Designing an antibody Fv against the sulfurtransferase TusA

This site on TusA, a sulfurtransferase from Pseudomonadota, posed a problem of mixed chemistry. Its helical surface, neighboring strands and nearby loop set nonpolar side chains among polar and charged ones, so a binder had to cover the former without stranding the latter away from water. All structures and changes in binding described here were computed, not measured.

Target sequence: MDWDQELDARGLLCPLPVLKARKRLAGMAPGAILRLVSTDPAAVIDVPHFCVEAGHELIGTSEHDGEQAYLIRRGGSKG

Starting Fv: VH: DVQLQESGPSLVKPSQTLSLTCSVTGDSISFQLWSWIRKFPGNRLEYMGFVLSKRGTLYNPSLKSRISITRDTSKNQYYLDLNSVTTEDTATYYCANIVKDYWGQGTLVTVSA VL: DIVLTQSPATLSVTPGNSVSLSCRASQSVFDRLHWYQQKSHESPRLLIKYASTLHSGIPSRFSGSGSGTDFTLSINSVETEDFGMYFCQQIMGGVLTFGGGTKLEIK

Here is the predicted structure of the unmutated complex.
């Protein structure tokens, strides 16, 4: 699956991966896809909650060598 | 509407494996966090664990040697297997998506000889 | 493990009065603290997410506050439908836990 932007949040701990993803997604067009890369164990919980809270869609996940990747589709916006 | 329904035995003998199924209708189970929670006599809740993906699982450390949570996206179901049960595993078991606040109605499982 | 301690264990209130329920975490959970209600013979339902955000469809008489280790659920002007169990839940990754609960009952 392709994506429009990538955010490297490896080494960052809760709540930083989601805070950075929130800022990045706010600047992206609705429907655009962000790939968020994280090593924080909390991201498995934090990212799904963030997507629901912020109105985005989690459309993909993968894991390789302790790194988790999340594909997040920017919601149609409140705006 | 999204509905979750627990199914499985209501009575299990000690040392056996408790196996429950959660059937989900109205939404795909893909890419969402799916949990098992149990409520003991005395109203104490215990978070048992979740599955997000095949490798994205989290288990309560007190259960980690005994618990497995798996899913089958083609059936839109996910499962609880709890090995080597004792009478202390007697509880009402809930399947849930705690992110979206979807809950099953709960199923009482009694562990007794 | 993060332990959540709820107090009081039981709170008796006359409908119309206001109450506050306490949840203390053994270490900081930032704002990753949710509140649930569970009435007899019902499944839990989410009231407050992320310490202070009211979940959709929950009456505005419910509110949450706090961060870090000390959290409060407030119910202004308790109604008869509010009696039941209240649980806090921390959602920090790695380990998720519930508090022991507070029973809200009619005085």
């Amino acid at each position: 699956m392709d994506w429009d932007q990538e955010l490297d949040a490896r080494g960052l701990l809760c709540p930083l991966p989601v805070l950075k993803a929130r800022k990045r997604l706010a600047g992206m067009a609705p429907g655009a896809i962000l790939r968020l890369v994280s090593t924080d164990p909390a991201a498995v919980i934090d990212v799904p909650h963030f997507c629901v809270e912020a109105g985005h869609e989690l459309i993909g996940t993968s894991e390789h060598d302790g790194e988790q990747a999340y594909l997040i589709r920017r919601g149609g916006s409140k705006g | 509407d999204v509905q979750l329904q627990e199914s499985g035995p209501s009575l299990v003998k000690p040392s056996q494996t408790l196996s429950l199924t959660c059937s989900v209708t109205g939404d795909s189970i893909s890419f969402q966090l799916w949990s098992w929670i149990r409520k003991f006599p005395g109203n104490r809740l215990e978070y048992m664990g979740f599955v997000l993906s095949k490798r994205g699982t989290l288990y309560n450390p007190s259960l980690k040697s005994r618990i497995s949570i798996t899913r089958d996206t083609s059936k839109n179901q996910y499962y609880l297997d709890l090995n080597s049960v004792t009478t202390e595993d007697t509880a009402t078991y809930y399947c849930a998506n705690i992110v979206k606040d979807y809950w099953g109605q709960g199923t009482l499982v009694t562990v007794s000889a | 493990d993060i332990v959540l301690t709820q107090s009081p264990a039981t709170l008796s209130v006359t409908p119309g009065n206001s109450v506050s329920l306490s949840c203390r975490a053994s270490q900081s959970v930032f704002d990753r603290l949710h509140w649930y209600q569970q009435k007899s013979h019902e499944s839990p339902r989410l009231l407050i997410k992320y310490a202070s955000t009211l979940h959709s469809g929950i009456p505005s008489r419910f509110s949450g506050s706090g961060s870090g280790t000390d959290f409060t659920l407030s119910i202004n002007s308790v109604e008869t439908e509010d009696f039941g169990m209240y649980f806090c839940q921390q959602i920090m990754g790695g380990v998720l836990t519930f508090g022991g609960g507070t029973k809200l009952e009619i005085k």

Numbering runs sequentially along each chain rather than following an antibody scheme. Binder residues are marked heavy or light, and all others belong to the target. Each variant was built on and compared with the current lead, initially the starting Fv.

The first variant changed light Gly93 to Asn, where the glycine had grazed Ala42 and Ile45. It was predicted to lose a great deal of affinity and was dropped. No reliable binding pose emerged, and the glycine's faint contacts did not explain why.

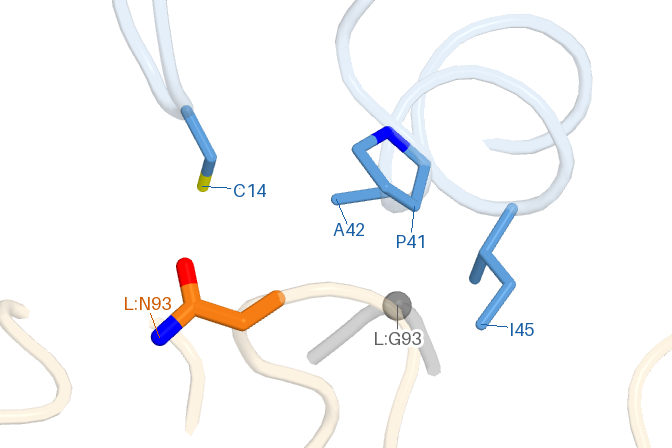
Light Gly93 to Asn near Cys14, Pro41, Ala42 and Ile45, with the old side chain gray, the new one orange and target residues blue. Here and below, any dashes link polar atoms that lie close in one sampled model; some don't hold up in repeat predictions, and the text doesn't count them.

Light Ile91, which rested against His49, was swapped to Thr. This variant formed a stronger predicted interaction and became the current lead. The threonine packed against Ile45, and light Tyr50 gained a hydrogen bond to Asp46. Heavy Leu52 moved from Val44 to Thr61, while heavy Phe50 lost Ile45. The smaller side chain probably let the interface settle into a better fit.

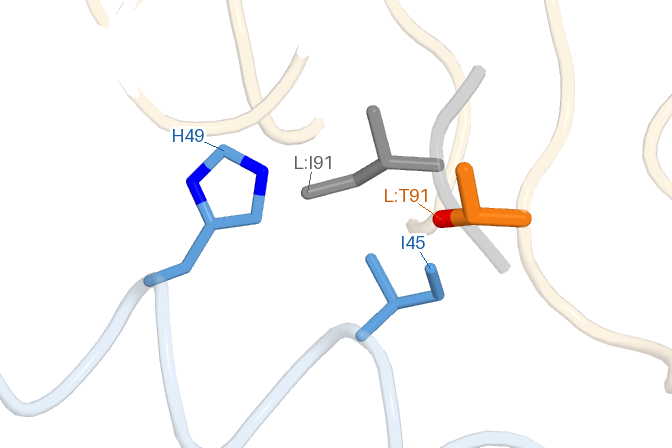
Light Ile91 to Thr, with Ile45 and His49.

Next came heavy Leu52 to Phe with heavy Arg55 to Leu. The old leucine lay on Thr61, and the arginine had no lasting contact. The pair was a predicted upgrade to binding, and both were kept. The phenylalanine reached Val44, Pro48, Leu58 and Thr61, while the new leucine covered Thr61, Ser62, Gln68 and Tyr70. Burying more surface across helix and strands likely helped, though the two contributions could not be separated.

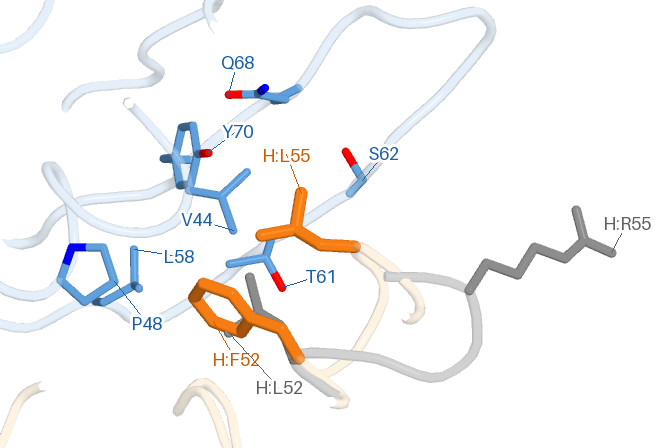
Heavy Leu52 to Phe and heavy Arg55 to Leu, with Val44, Pro48, Leu58, Thr61, Ser62, Gln68 and Tyr70.

Heavy Gly56 to Leu was combined with light Met92 to Leu. The glycine had no steady partner, and the methionine sat against Cys14. These swaps lowered predicted affinity, so the lead stood. Heavy Leu56 met Val44 and Glu63, and light Leu92 only brushed Cys14, Pro41 and Ala42. Heavy Leu55 lost Thr61, Gln68 and Tyr70, suggesting that its newly bulky neighbor had displaced it.

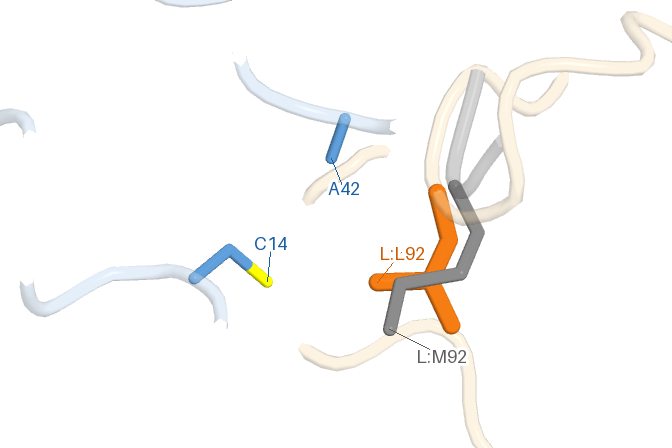
Light Met92 to Leu, with Cys14 and Ala42.

Another variant changed heavy Phe52 to Ile and light Tyr50 to Arg. The phenylalanine spanned Val44, Pro48, Leu58 and Thr61, while the tyrosine hydrogen-bonded to Asp46 and leaned on His49. Predicted affinity fell sharply, and neither swap was kept. The isoleucine scarcely reached Val44 and Pro48, and the arginine formed a salt bridge with Glu53. That bridge, plus packing of heavy Phe50 on Ile45 and heavy Val99 on Val52, apparently could not replace the work of two aromatic rings.

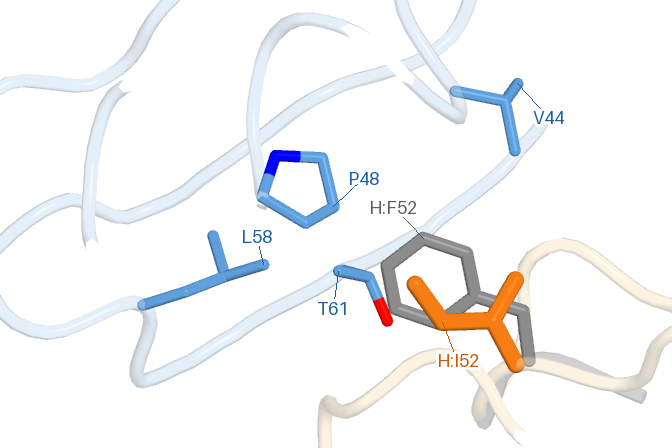
Heavy Phe52 to Ile, with Val44, Pro48, Leu58 and Thr61.

Heavy Phe31 to Arg was paired with light Phe30 to Trp. The heavy-chain ring covered Ile59 and Gly60, and the light-chain ring Cys14 and Pro15. The modelled interaction was much weaker than the lead's, and the variant was set aside. The arginine packed on Ile59 and hydrogen-bonded to its backbone but lost Gly60, while the tryptophan just grazed Cys14. A flat ring may suit that stretch of strand better than a flexible, charged chain, although neither swap was tested alone.

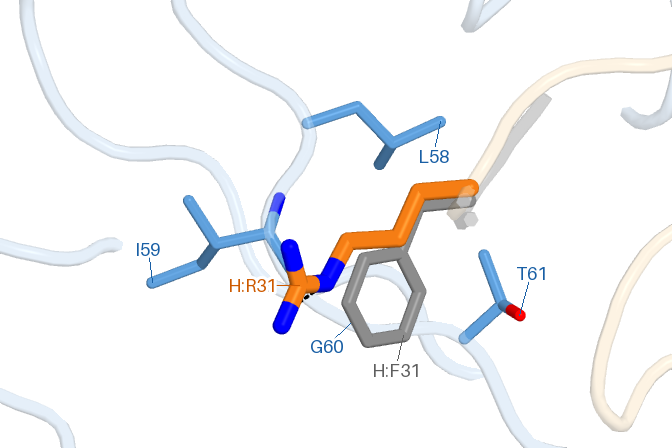
Heavy Phe31 to Arg, with Leu58, Ile59, Gly60 and Thr61.

Heavy Leu33 to Thr and heavy Leu55 to Gly replaced one leucine that touched Ile45 and another that covered Thr61, Ser62, Gln68 and Tyr70. This was a large predicted downgrade and was not carried forward. The threonine hydrogen-bonded to Thr61, but the glycine held no steady contact. Heavy Phe52 slid from Pro48 and Leu58 toward Ser62 and Glu63, heavy Phe31 lost Gly60, and heavy Phe50 picked up Ile45. Removing the nonpolar bulk seemed to unseat the heavy chain.

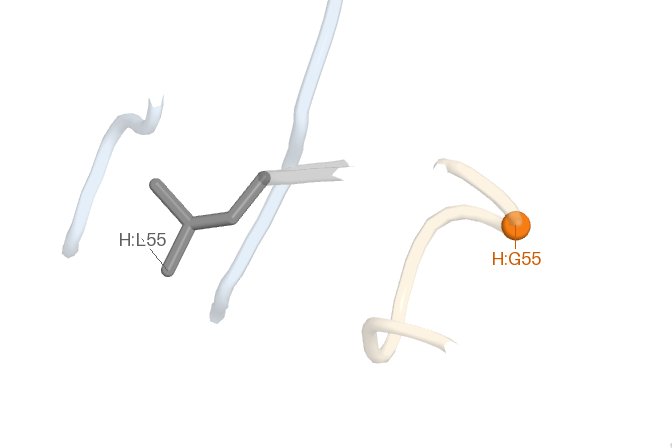
Heavy Leu55 to Gly, with the old binder laid onto the new pose and no target residue close enough to draw.

Light Phe30 to Ile came with light Met92 to Leu. Both old residues touched Cys14, and the phenylalanine also touched Pro15. The swaps raised predicted affinity, and the variant became the current lead. Both new side chains only skimmed Cys14, with the leucine also brushing Ala42, so the contacts did not account for the gain. The result did make heavy Gly56 to Leu the likelier cause of the earlier loss involving light Leu92.

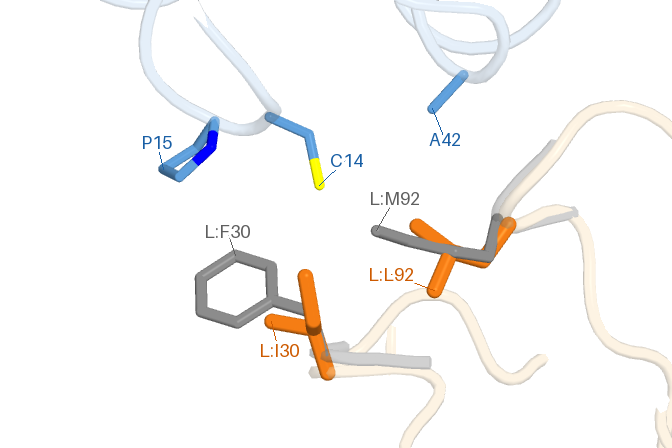
Light Met92 to Leu and light Phe30 to Ile, with Cys14, Pro15 and Ala42.

Heavy Phe52 to Gln was tried with light Gly93 to Phe. The old ring lay across Val44, Pro48, Leu58 and Thr61, while the glycine now had no steady contact. The variant was predicted to lose much of its affinity and was discarded. It gave no dependable pose. A polar amide would plausibly suit that largely nonpolar patch poorly, but the light-chain swap could also have been responsible.

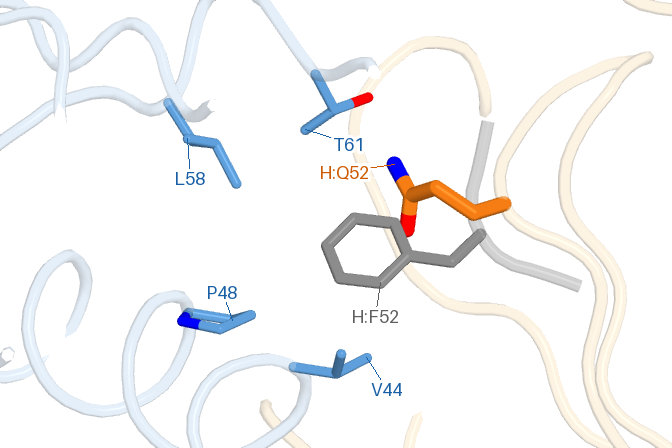
Heavy Phe52 to Gln, laid onto the earlier design's pose, with Val44, Pro48, Leu58 and Thr61.

Heavy Lys100, which packed against Val52, was swapped to Arg. The predicted interaction roughly matched that of the lead, which stayed in place. Arginine made the same contact, probably because both residues offer a similar hydrocarbon stem.

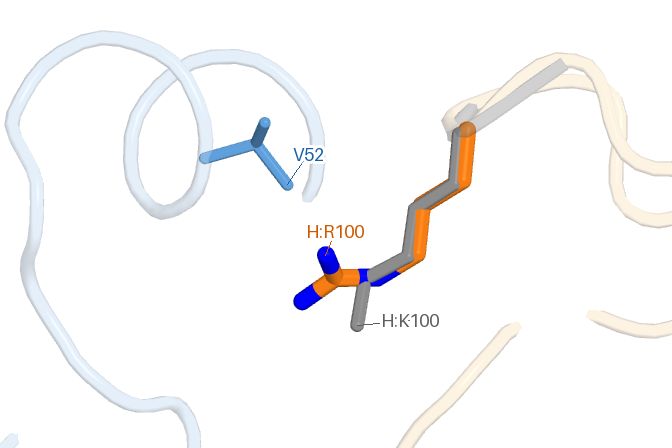
Heavy Lys100 to Arg, with Val52.

Heavy Phe50 to Tyr was combined with light Gly93 to Lys. The phenylalanine rested on Val44, and the glycine had no regular partner. The pair was a predicted upgrade and became the current lead. The tyrosine kept Val44 and the lysine found no steady contact, leaving the gain unexplained. Light position 93 could evidently accept a long side chain, at least in this setting.

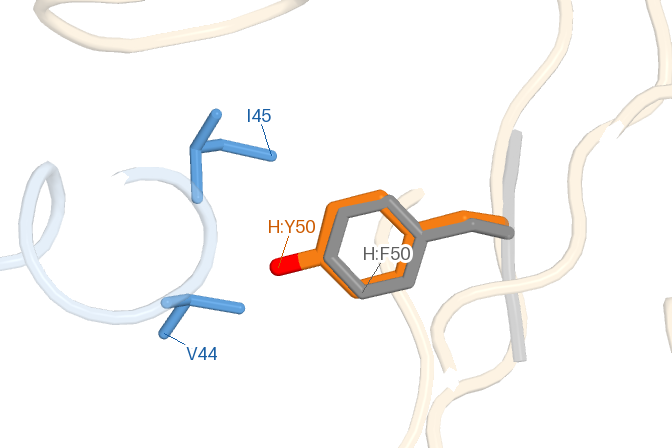
Heavy Phe50 to Tyr, with Val44 and Ile45.

The next variant changed heavy Phe52 to Tyr and heavy Val99 to Gln. The phenylalanine contacted Val44, Pro48, Leu58 and Thr61, and the valine Pro48 and His49. The swaps lowered predicted affinity steeply and were dropped. No pose could be assigned with confidence. Both put polar groups near Pro48, where shedding water without a hydrogen-bond partner may have been costly.

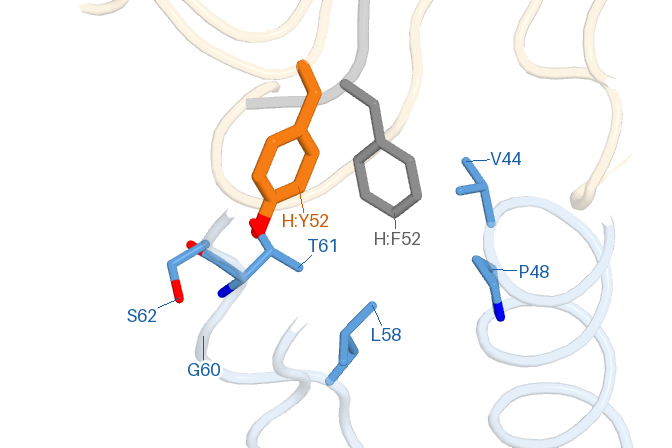
Heavy Phe52 to Tyr, laid onto the earlier design's pose, with Val44, Pro48, Leu58, Gly60, Thr61 and Ser62.

Heavy Gly56 to Leu and light Gly94 to Phe replaced two glycines that had no steady target contact. The variant was predicted to lose substantial affinity, and the lead was unchanged. No reliable pose was found. Glycine permits backbone shapes that other residues resist, so either loop may have been distorted.

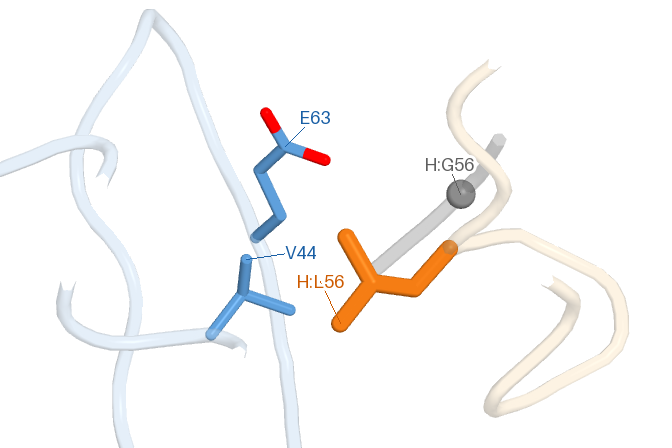
Heavy Gly56 to Leu, with Val44 and Glu63.

Heavy Lys54 to Pro was tried with light Gly94 to Phe. The lysine grazed Thr61, Ser62 and Glu63, while the glycine had no lasting contact. The modelled interaction was weaker than the lead's, and neither swap was kept. The proline packed on Thr61, and the phenylalanine found no steady partner. Heavy Leu33 gained Val44 and heavy Leu55 gained Glu63, but light Leu96 lost Ile45. That lost packing may have outweighed the gains.

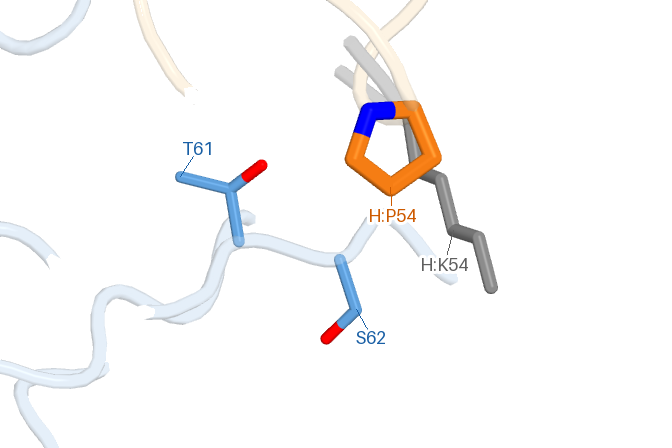
Heavy Lys54 to Pro, with Thr61 and Ser62.

Heavy Leu55 to Thr was also paired with light Gly94 to Phe. The leucine lay against Thr61, Gln68 and Tyr70, and the glycine had no steady contact. This was a large predicted downgrade, so the lead stood. The variant had no trustworthy pose. Because light Phe94 had allowed one alongside heavy Pro54, the shorter, more polar threonine probably contributed to the loss.

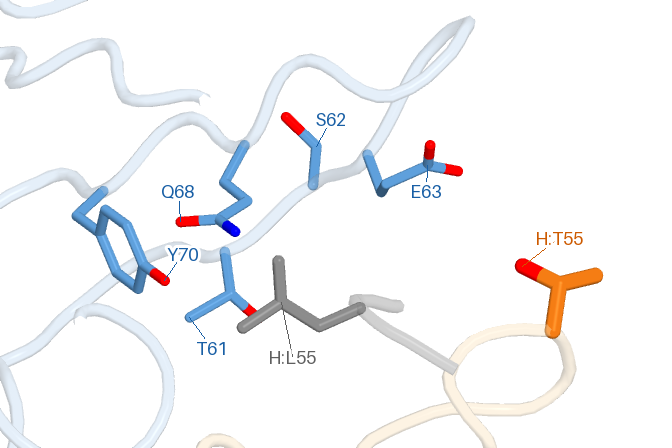
Heavy Leu55 to Thr, laid onto the earlier design's pose, with Thr61, Ser62, Glu63, Gln68 and Tyr70.

The best design overall was the lead that introduced heavy Tyr50 and light Lys93. It also retained heavy Phe52 and Leu55 and light Ile30, Thr91 and Leu92. It was predicted to bind far better than the starting Fv, with a confidently modelled interface.

Final Fv: VH: DVQLQESGPSLVKPSQTLSLTCSVTGDSISFQLWSWIRKFPGNRLEYMGYVFSKLGTLYNPSLKSRISITRDTSKNQYYLDLNSVTTEDTATYYCANIVKDYWGQGTLVTVSA VL: DIVLTQSPATLSVTPGNSVSLSCRASQSVIDRLHWYQQKSHESPRLLIKYASTLHSGIPSRFSGSGSGTDFTLSINSVETEDFGMYFCQQTLKGVLTFGGGTKLEIK

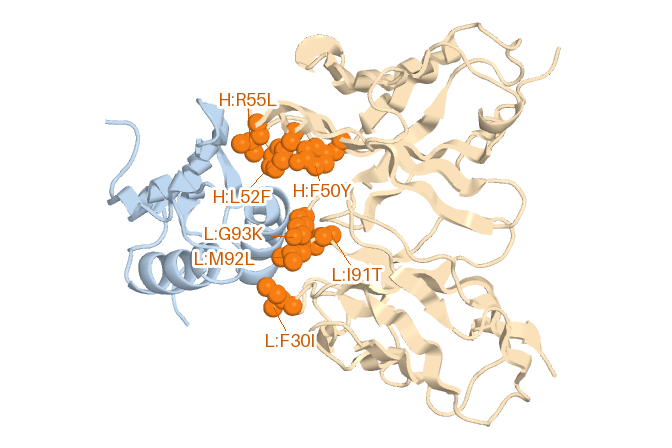
The whole final complex, with the target pale blue, the binder pale orange and side chains that differ from the start as orange spheres.

The predictions favored nonpolar coverage of the helix and strands by the heavy chain. Phe at heavy 52 bridged Val44, Pro48, Leu58 and Thr61, Leu at heavy 55 reached Thr61, Gln68 and Tyr70, and Phe at heavy 31 lay along Leu58 to Thr61. Around them sat an aromatic ring at heavy 50 on Val44, Val at heavy 99 on Pro48 and His49, and either Lys or Arg at heavy 100 on Val52. On the light chain, they favored a small Thr at 91, which shared Ile45 with light Leu96. Asp46 was met by a salt bridge from light Arg32 and a hydrogen bond from light Tyr50.

The predictions argued against smaller or more polar residues at heavy 52 and 55, charge at heavy 31, bulk in place of the glycines at heavy 56 and light 94, and Asn at light 93. Only the last was tested alone, so the other cautions rest on paired swaps. New hydrogen bonds or salt bridges did not rescue variants that gave up established packing.